# Tuning a minibinder against an FMN reductase-like protein

The starting design was a helical minibinder of 66 residues, set against an NADPH-dependent FMN reductase-like domain-containing protein from Eubacteriales. Every structure and binding effect here was computed, not measured.

Target: MKVVAIYGSARKNGNGAALVERAISNFADKNPELKRYYLSDMDIKSCLGCFACRKKEMCVRKDDMNNLLQDMIESDFVIFSSPVYMYDASGDFRLMINRMYPMIGGEPGRYTKRHPGKKCMIIMTQGAPTIMFRGAGRNIKRIIKSFGFDVFGLVRLGFANEKEAAEKNKSVLRKIDRVCSKVMKSL

Starting binder: MSLELRILKEIARDLRENFGEEPLPSEEEDTETYLAYIKKQLEATGAMDFDVLVQMVRDKVREAEQ

Predicted structure:
């Protein structure tokens, strides 16, 4: 079993990271090959819009995105996480997404998914109450699905500026465990 | 019920899920009651400034009316 965990926040000890670690802990008995990617530590350049990946099925740019993309493709499960900044995912998360075009084949209007049925979950945190900015989560879920992922859950935590908010919200922790349980049953 | 009150009920539930001890007001209570509950919870926890939250609620209502 191979699990890729993606941390879209620069805060390595923040509430988003704590929720990702909770998700990871659900797989401990499976002794997974675990790959952790802290996007703020990575050198990921912008997409050039060159379309080389349509023919080569890989990006021709060489940077830290190459290993991340390959690990996603080889994985059994991906845990995506990002804070909500300015009504959207973090800039680091958006940069990663823009480099994921190699997962899409075909032409505009007839796009194909090169790796259909990849399993993932999405974790998003925000300082505001969860009723705010629901569109950010819906948009990110839609984009991730377009790359071929089967999204087992979108887990959102509000009021996440408080230290230890993730540990205190038993409902969110239970939802993470339920999503991970569904993933394990599907493997 | 008003859009504002629906939003405040959602926020109150969100606060209770995060911080857990105080029972929600009855579903039949009004805007002022839910605002008082939220204010008390924010003051006790420091999770967010109450005036900032109120402004966010007003902005959300205004956007929906456009």
């Amino acid at each position: 079993m191979k699990v890729v965990a993606i941390y879209g926040s620069a805060r390595k000890n923040g509430n988003g990271a704590a929720l990702v670690e909770r998700a990871i802990s659900n797989f401990a008995d499976k002794n997974p090959e675990l790959k952790r990617y802290y996007l703020s530590d990575m050198d990921i350049k912008s997409c050039l819009g060159c379309f080389a990946c349509r023919k080569k099925e890989m990006c021709v740019r060489k940077d830290d995105m190459n290993n991340l993309l390959q690990d996603m493709i080889e994985s059994d499960f991906v845990i995506f996480s990002s804070p909500v900044y300015m009504y959207d995912a973090s800039g680091d998360f958006r940069l990663m997404i823009n480099r994921m075009y190699p997962m899409i084949g075909g032409e505009p209007g007839r796009y194909t998914k090169r790796h259909p049925g990849k399993k993932c979950m999405i974790i998003m945190t925000q300082g505001a109450p969860t009723i705010m900015f629901r569109g950010a989560g819906r948009n990110i879920k839609r984009i991730i699905k377009s790359f071929g992922f089967d999204v087992f859950g979108l887990v959102r935590l509000g009021f996440a500026n408080e230290k230890e908010a993730a540990e205190k919200n038993k409902s969110v922790l239970r939802k993470i465990d339920r999503v991970c349980s569904k993933v394990m049953k599907s493997l | 019920m008003s859009l504002e009150l629906r939003i405040l009920k959602e926020i109150a539930r969100d606060l209770r899920e995060n911080f857990g001890e105080e029972p929600l007001p009855s579903e039949e209570e009004d805007t002022e009651t839910y605002l008082a509950y939220i204010k008390k919870q924010l003051e006790a926890t420091g999770a967010m400034d109450f005036d900032v939250l109120v402004q966010m609620v007003r902005d959300k209502v205004r956007e929906a009316e456009q």

Residues numbered above 100 are the target's, and the others are the binder's. Helix 1 lay along the target loop carrying Pro129, Thr130 and Ile131, while helix 3 reached Met132. Leu15, Phe19, Met48 and Leu53 gathered around Phe159 on another target loop.

## Aspartate 14 to histidine

Asp14, on helix 1, hydrogen-bonded to the backbone and side chain of Thr130 and touched Phe159. Carrying histidine, the binder formed a weaker predicted interaction than the starting design. No reliable pose emerged, but the ring probably could not reproduce the carboxylate's hydrogen bonds.

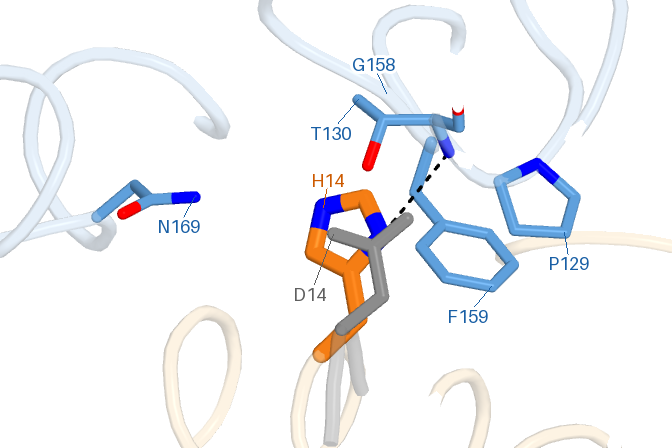
Aspartate 14 to histidine near Thr130 and Phe159, with the old side chain gray, the new one orange and target residues blue. These views use one predicted model apiece and draw its polar contacts as dashes; the text follows the consensus of the predictions, so the two can differ.

## Glutamate 17 to aspartate, leucine 53 to proline

Glu17 on helix 1 rested against Ser171, and Leu53 on helix 3 against Phe159. With both substitutions in place, predicted binding fell sharply, and the pose was uncertain. Proline is the likelier culprit, since it lacks the backbone NH that a helix relies on.

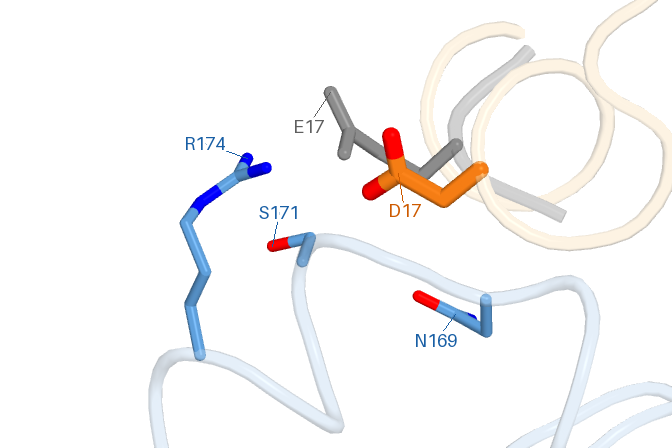
Glutamate 17 to aspartate near Asn169, Ser171 and Arg174.

## Isoleucine 11 to glutamate, methionine 48 to leucine

Ile11 on helix 1 met Pro129, while the loop residue Met48 covered Ala128, Pro129 and Phe159. Here's what the pair did: it greatly lowered predicted affinity. The mutant could not be placed reliably. A charge against nonpolar Pro129 was plausibly costly, though branched leucine may also have fitted poorly.

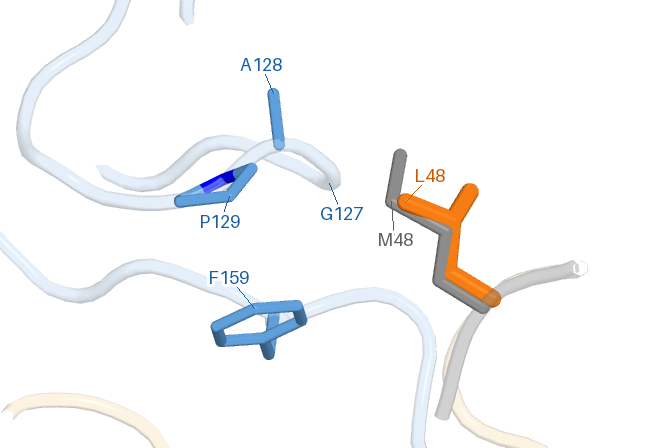
Methionine 48 to leucine near Ala128, Pro129 and Phe159, overlaid on the earlier design's pose.

## Isoleucine 7 to valine, methionine 56 to valine

Ile7 on helix 1 touched Ile131, and Met56 on helix 3 reached Ala128, Met132 and Phe133. This mutant was worth a look, because it impaired predicted binding. Its pose was unresolved, but the shorter valines may have left that hydrophobic surface less well covered.

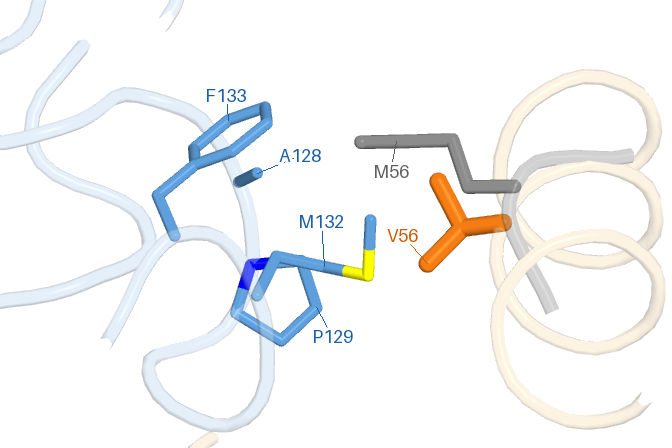
Methionine 56 to valine near Ala128, Met132 and Phe133.

## Methionine 48 to glutamine, valine 57 to tryptophan

Met48 lay across Ala128, Pro129 and Phe159, whereas Val57 on helix 3 only grazed Met132. These substitutions left a much weaker predicted binder, with no dependable pose. A polar amide on a greasy patch, crowding by tryptophan, or both could account for it.

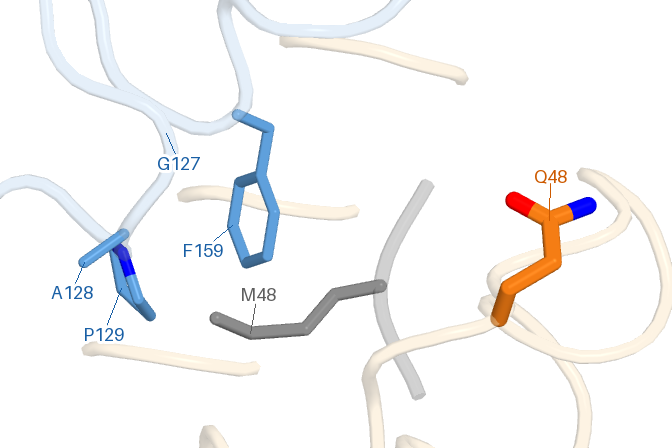
Methionine 48 to glutamine near Ala128, Pro129 and Phe159, overlaid on the earlier design's pose.

## Isoleucine 11 to valine, aspartate 14 to glutamate

Ile11 sat on Pro129, a helical turn from where Asp14 held Thr130. Carrying both substitutions, the binder formed a stronger predicted interaction than the start, and this mutant became the working design.

Val11 still met Pro129. Glu14 kept the Thr130 hydrogen bonds, touched Pro129 and bonded to the backbone of Gly158. Elsewhere, Leu53 gained Pro129 and Ala47 lost Glu162. Glutamate's reach and valine's smaller size may have been complementary, but neither was tested alone.

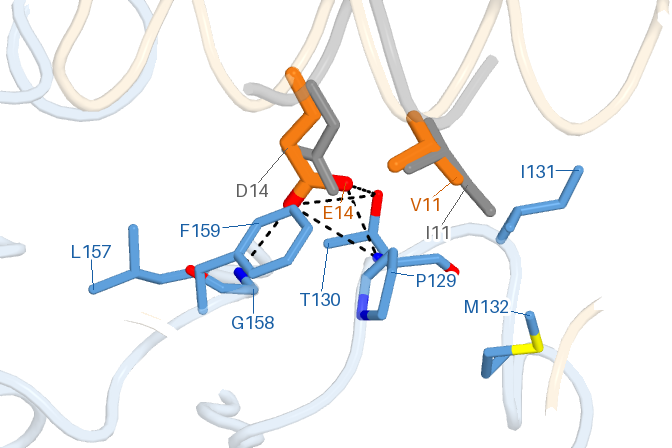
Isoleucine 11 to valine and aspartate 14 to glutamate near Pro129, Thr130, Gly158 and Phe159.

## Isoleucine 7 to glutamine, glutamate 14 to lysine

Ile7 covered Ile131, and Glu14 hydrogen-bonded to Thr130 and Gly158. With glutamine and lysine in place, predicted binding fell far below that of the working design. There was no trustworthy pose. Lysine cannot accept hydrogen bonds as a carboxylate does, and glutamine is a poor partner for isoleucine, so both may have hurt.

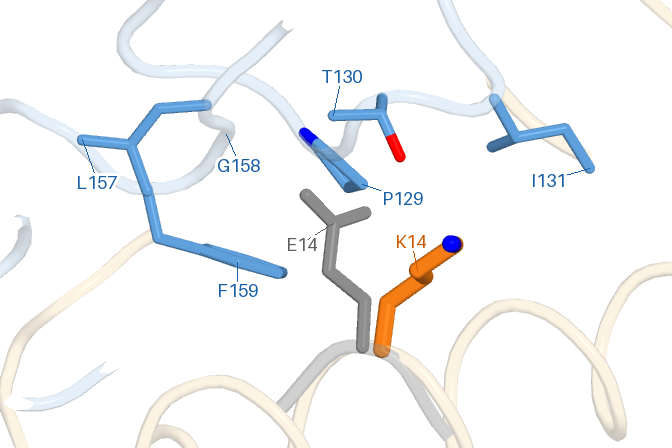
Glutamate 14 to lysine near Thr130, Gly158 and Phe159.

## Phenylalanine 19 to asparagine, leucine 53 to tyrosine

Phe19 on helix 1 contacted Phe159 and Ala165, and Leu53 contacted Pro129 and Phe159. The effect on this binder was a steep drop in predicted affinity, without a clear pose. Packing around Phe159 probably suffered, with a nonpolar ring removed at one position and bulk added at another.

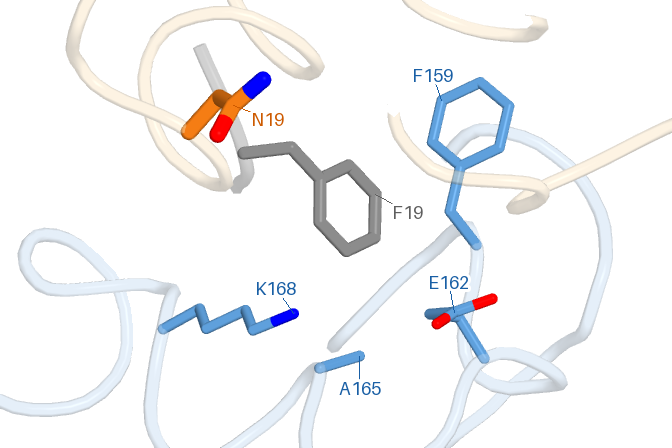
Phenylalanine 19 to asparagine near Phe159, Glu162 and Ala165.

## Valine 11 to methionine, methionine 48 to tryptophan

Val11 touched Pro129, while Met48 lay against Ala128 and Phe159. The two substitutions left a far weaker binder in the prediction. Its contacts could not be read reliably, but both side chains grew and may have held the binder off the target loops.

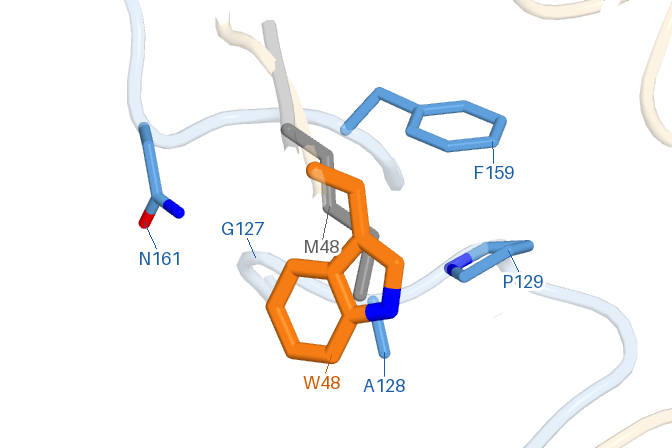
Methionine 48 to tryptophan near Ala128, Pro129 and Phe159.

## Isoleucine 7 to methionine, valine 11 to leucine

Ile7 and Val11 rested on Ile131 and Pro129, respectively. Carrying methionine and leucine, the binder formed a weaker modelled interaction than the working design.

Both positions kept their partners and Met48 gained Pro129, but Met56 lost Ala128 and Phe133, and Lys60 lost Ile131. The longer side chains may have shifted how helix 3 met the target.

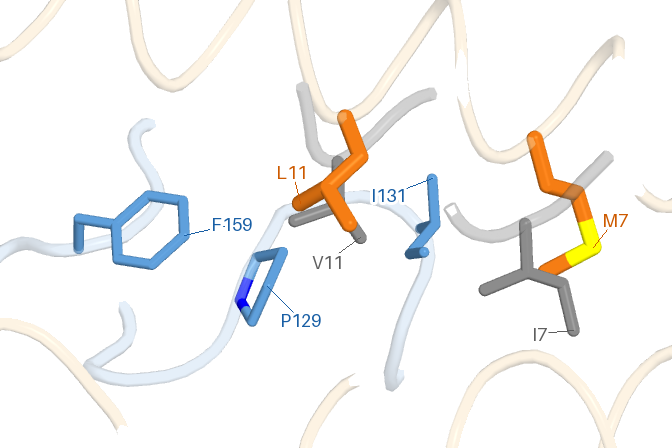
Isoleucine 7 to methionine and valine 11 to leucine near Pro129, Ile131 and Phe159.

## Glutamate 17 to lysine, alanine 47 to glycine

Glu17 leaned on Ser171, and the loop residue Ala47 on Phe159. With this pair in place, predicted binding stayed about level, and neither substitution was kept. Lys17 only brushed Ser171, as Gly47 did Asn161 and Glu162. Tolerance of a charge reversal suggested that position 17 contributed little.

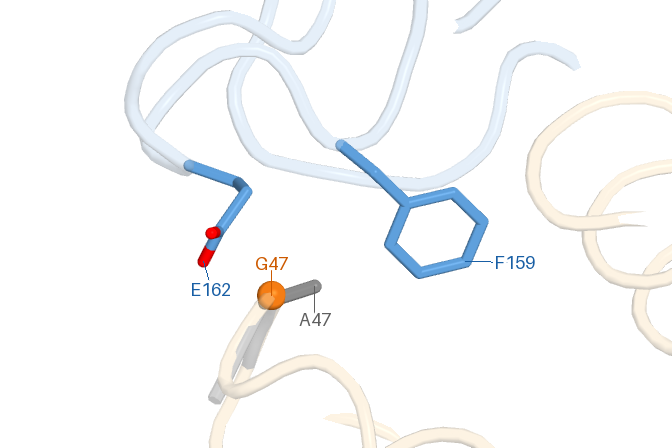
Alanine 47 to glycine near Phe159 and Glu162.

## Glutamate 17 to aspartate

Glu17, still against Ser171, was now changed alone. Here's what shortening it did: it kept predicted affinity essentially unchanged, and the working design retained glutamate. Asp17 skimmed Lys168, Asn169 and Ser171. That supported blaming proline for the earlier loss when it accompanied this substitution.

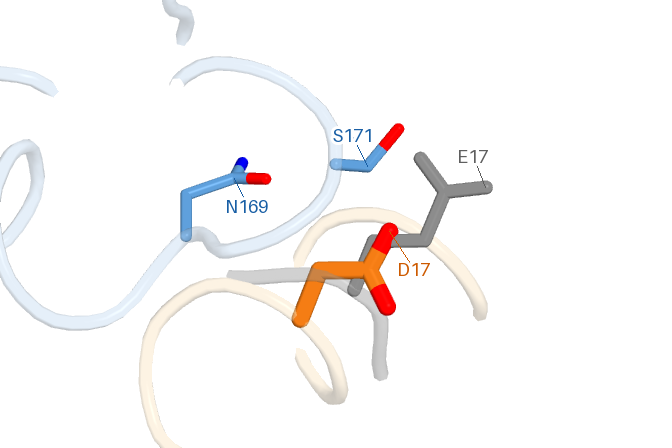
Glutamate 17 to aspartate near Asn169 and Ser171.

## Asparagine 18 to glycine, threonine 33 to valine

Asn18 on helix 1 hydrogen-bonded to Asn169 and the Gly158 backbone, while Thr33 on helix 2 had no lasting target contact. The pair deserved a look, because it improved predicted binding, and both substitutions joined the working design.

Gly18 made a backbone-to-backbone hydrogen bond with Lys170. Phe19 gained Lys168 and Asn169, while Met56 lost Phe133. Removing the side chain probably let the backbones approach. Val33 stayed off the interface, though an indirect contribution cannot be excluded.

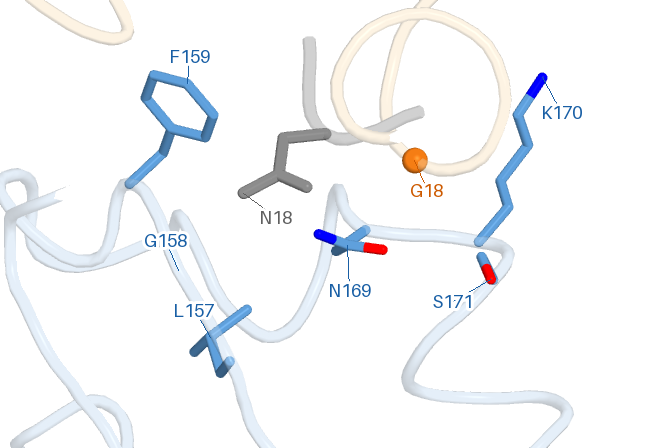
Asparagine 18 to glycine near Gly158, Asn169 and Lys170.

## Leucine 42 to phenylalanine, methionine 48 to serine

Leu42 on helix 2 scarcely reached Phe159, whereas Met48 covered both it and Pro129. These substitutions left a weaker predicted binder.

Phe42 settled against Phe159 and Ser48 hydrogen-bonded to Glu162, but Ala47 lost Phe159. The new polar bonds, which compete with water, apparently did not repay the loss of methionine's packing.

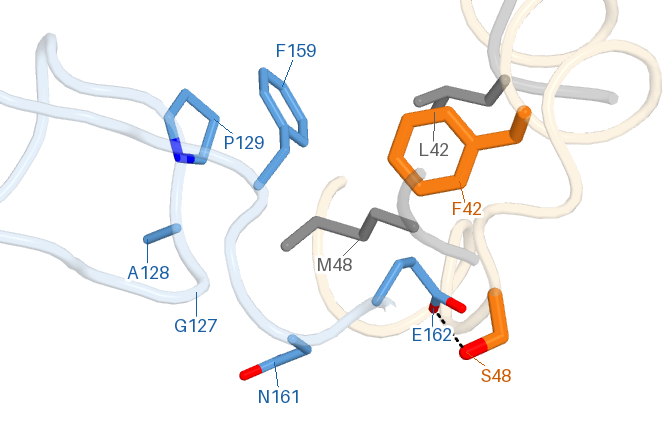
Leucine 42 to phenylalanine and methionine 48 to serine near Pro129, Phe159 and Glu162.

## Lysine 60 to phenylalanine

Lys60 on helix 3 lay against Met132. Carrying phenylalanine, the binder formed a stronger predicted interaction than the working design, which it replaced.

Phe60 had the same partner, so the gain probably came from a better match. An aromatic ring suits methionine's sulfur and methyl group, and brings no charge to keep solvated.

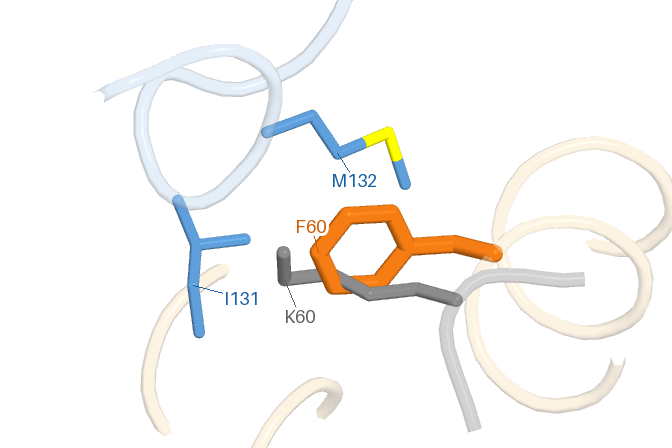
Lysine 60 to phenylalanine near Ile131 and Met132.

## Glutamate 17 to aspartate, glutamine 41 to methionine

Glu17 now only grazed Lys170, Ser171 and Arg174, and Gln41 on helix 2 had no regular target partner. With both substitutions in place, computed binding stayed roughly level, and neither was adopted. The new residues were just as peripheral. A hydrogen bond from Ala47's backbone to Asn161 disappeared without evident cost.

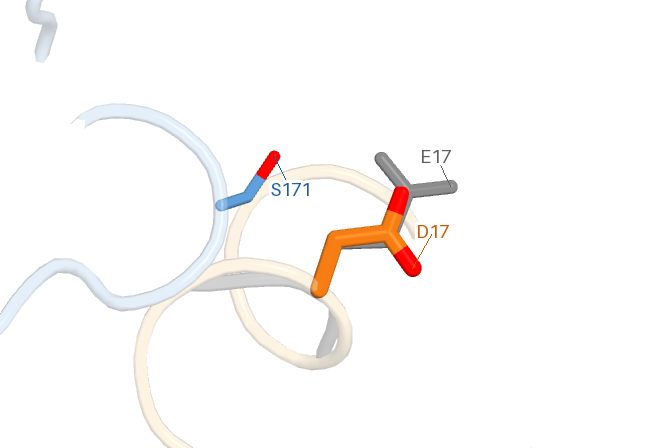
Glutamate 17 to aspartate beside Ser171.

## Alanine 47 to valine, leucine 53 to glutamate

Ala47 touched Phe159 and bonded through its backbone to Asn161, while Leu53 spanned Pro129 and Phe159. Here's what this pair did: it lowered predicted affinity severely.

Val47 met Glu162 and Ala165 instead, and Glu53 kept only Phe159. Leu42 gained Phe159, but Met56 lost Met132. A carboxylate in the hydrophobic center was the likeliest problem, although valine may have added to it.

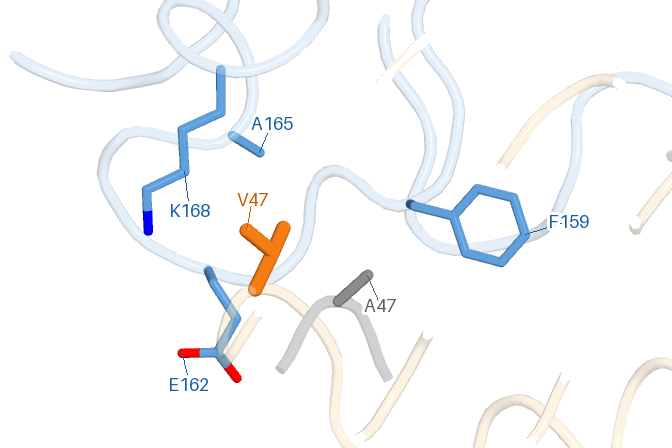
Alanine 47 to valine near Phe159, Glu162 and Ala165.

## Glutamate 14 to aspartate, phenylalanine 19 to tyrosine

Glu14 bonded to Thr130 and touched Pro129 and Phe159, while Phe19 lay on Lys168 and Asn169. This mutant merited a look, because it impaired predicted binding despite its conservative substitutions.

Asp14 kept the Thr130 bonds but lost Pro129. Tyr19 kept its packing and hydrogen-bonded to the Ala165 backbone. A cost from the shorter acid would fit the earlier gain with glutamate, though tyrosine's share is unknown.

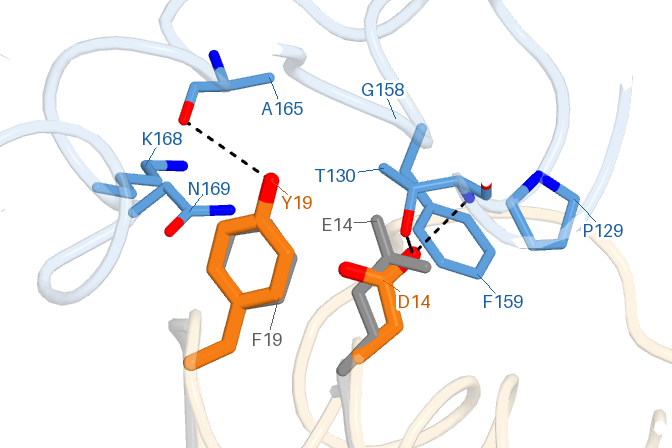
Glutamate 14 to aspartate and phenylalanine 19 to tyrosine near Pro129, Thr130, Ala165 and Asn169.

## The final design and what this target wants

The best design was the one that added lysine 60 to phenylalanine. It also carried isoleucine 11 to valine, aspartate 14 to glutamate, asparagine 18 to glycine and threonine 33 to valine. It was predicted to bind far better than the start, with a confidently modelled interface.

Final binder: MSLELRILKEVARELREGFGEEPLPSEEEDTEVYLAYIKKQLEATGAMDFDVLVQMVRDFVREAEQ

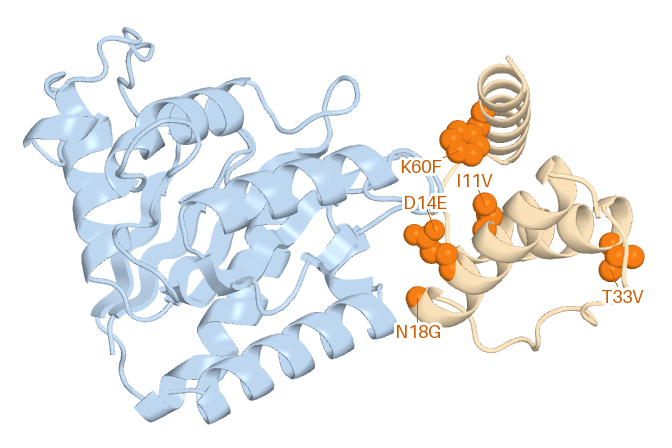
The final complex, with the target pale blue, the binder pale orange and side chains that differ from the start as orange spheres.

The predictions favor a closely fitted nonpolar face: Ile7 on Ile131, Val11 on Pro129, Leu15, Met48 and Leu53 around Phe159, and Met56 and Phe60 on Met132. They also favor a carboxylate at 14 for Thr130, preferably glutamate, and glycine at 18 for a close backbone approach, with Phe19 alongside. Only Phe60's benefit was isolated, and position 17 appeared permissive.

They argue against histidine or lysine at 14, proline in helix 3, polar or charged replacements on the nonpolar face, and extra bulk at 11, 48 or 53. Most of those warnings rest on paired substitutions, but together they suggest preserving the packing around Pro129 and Phe159 before seeking more hydrogen bonds.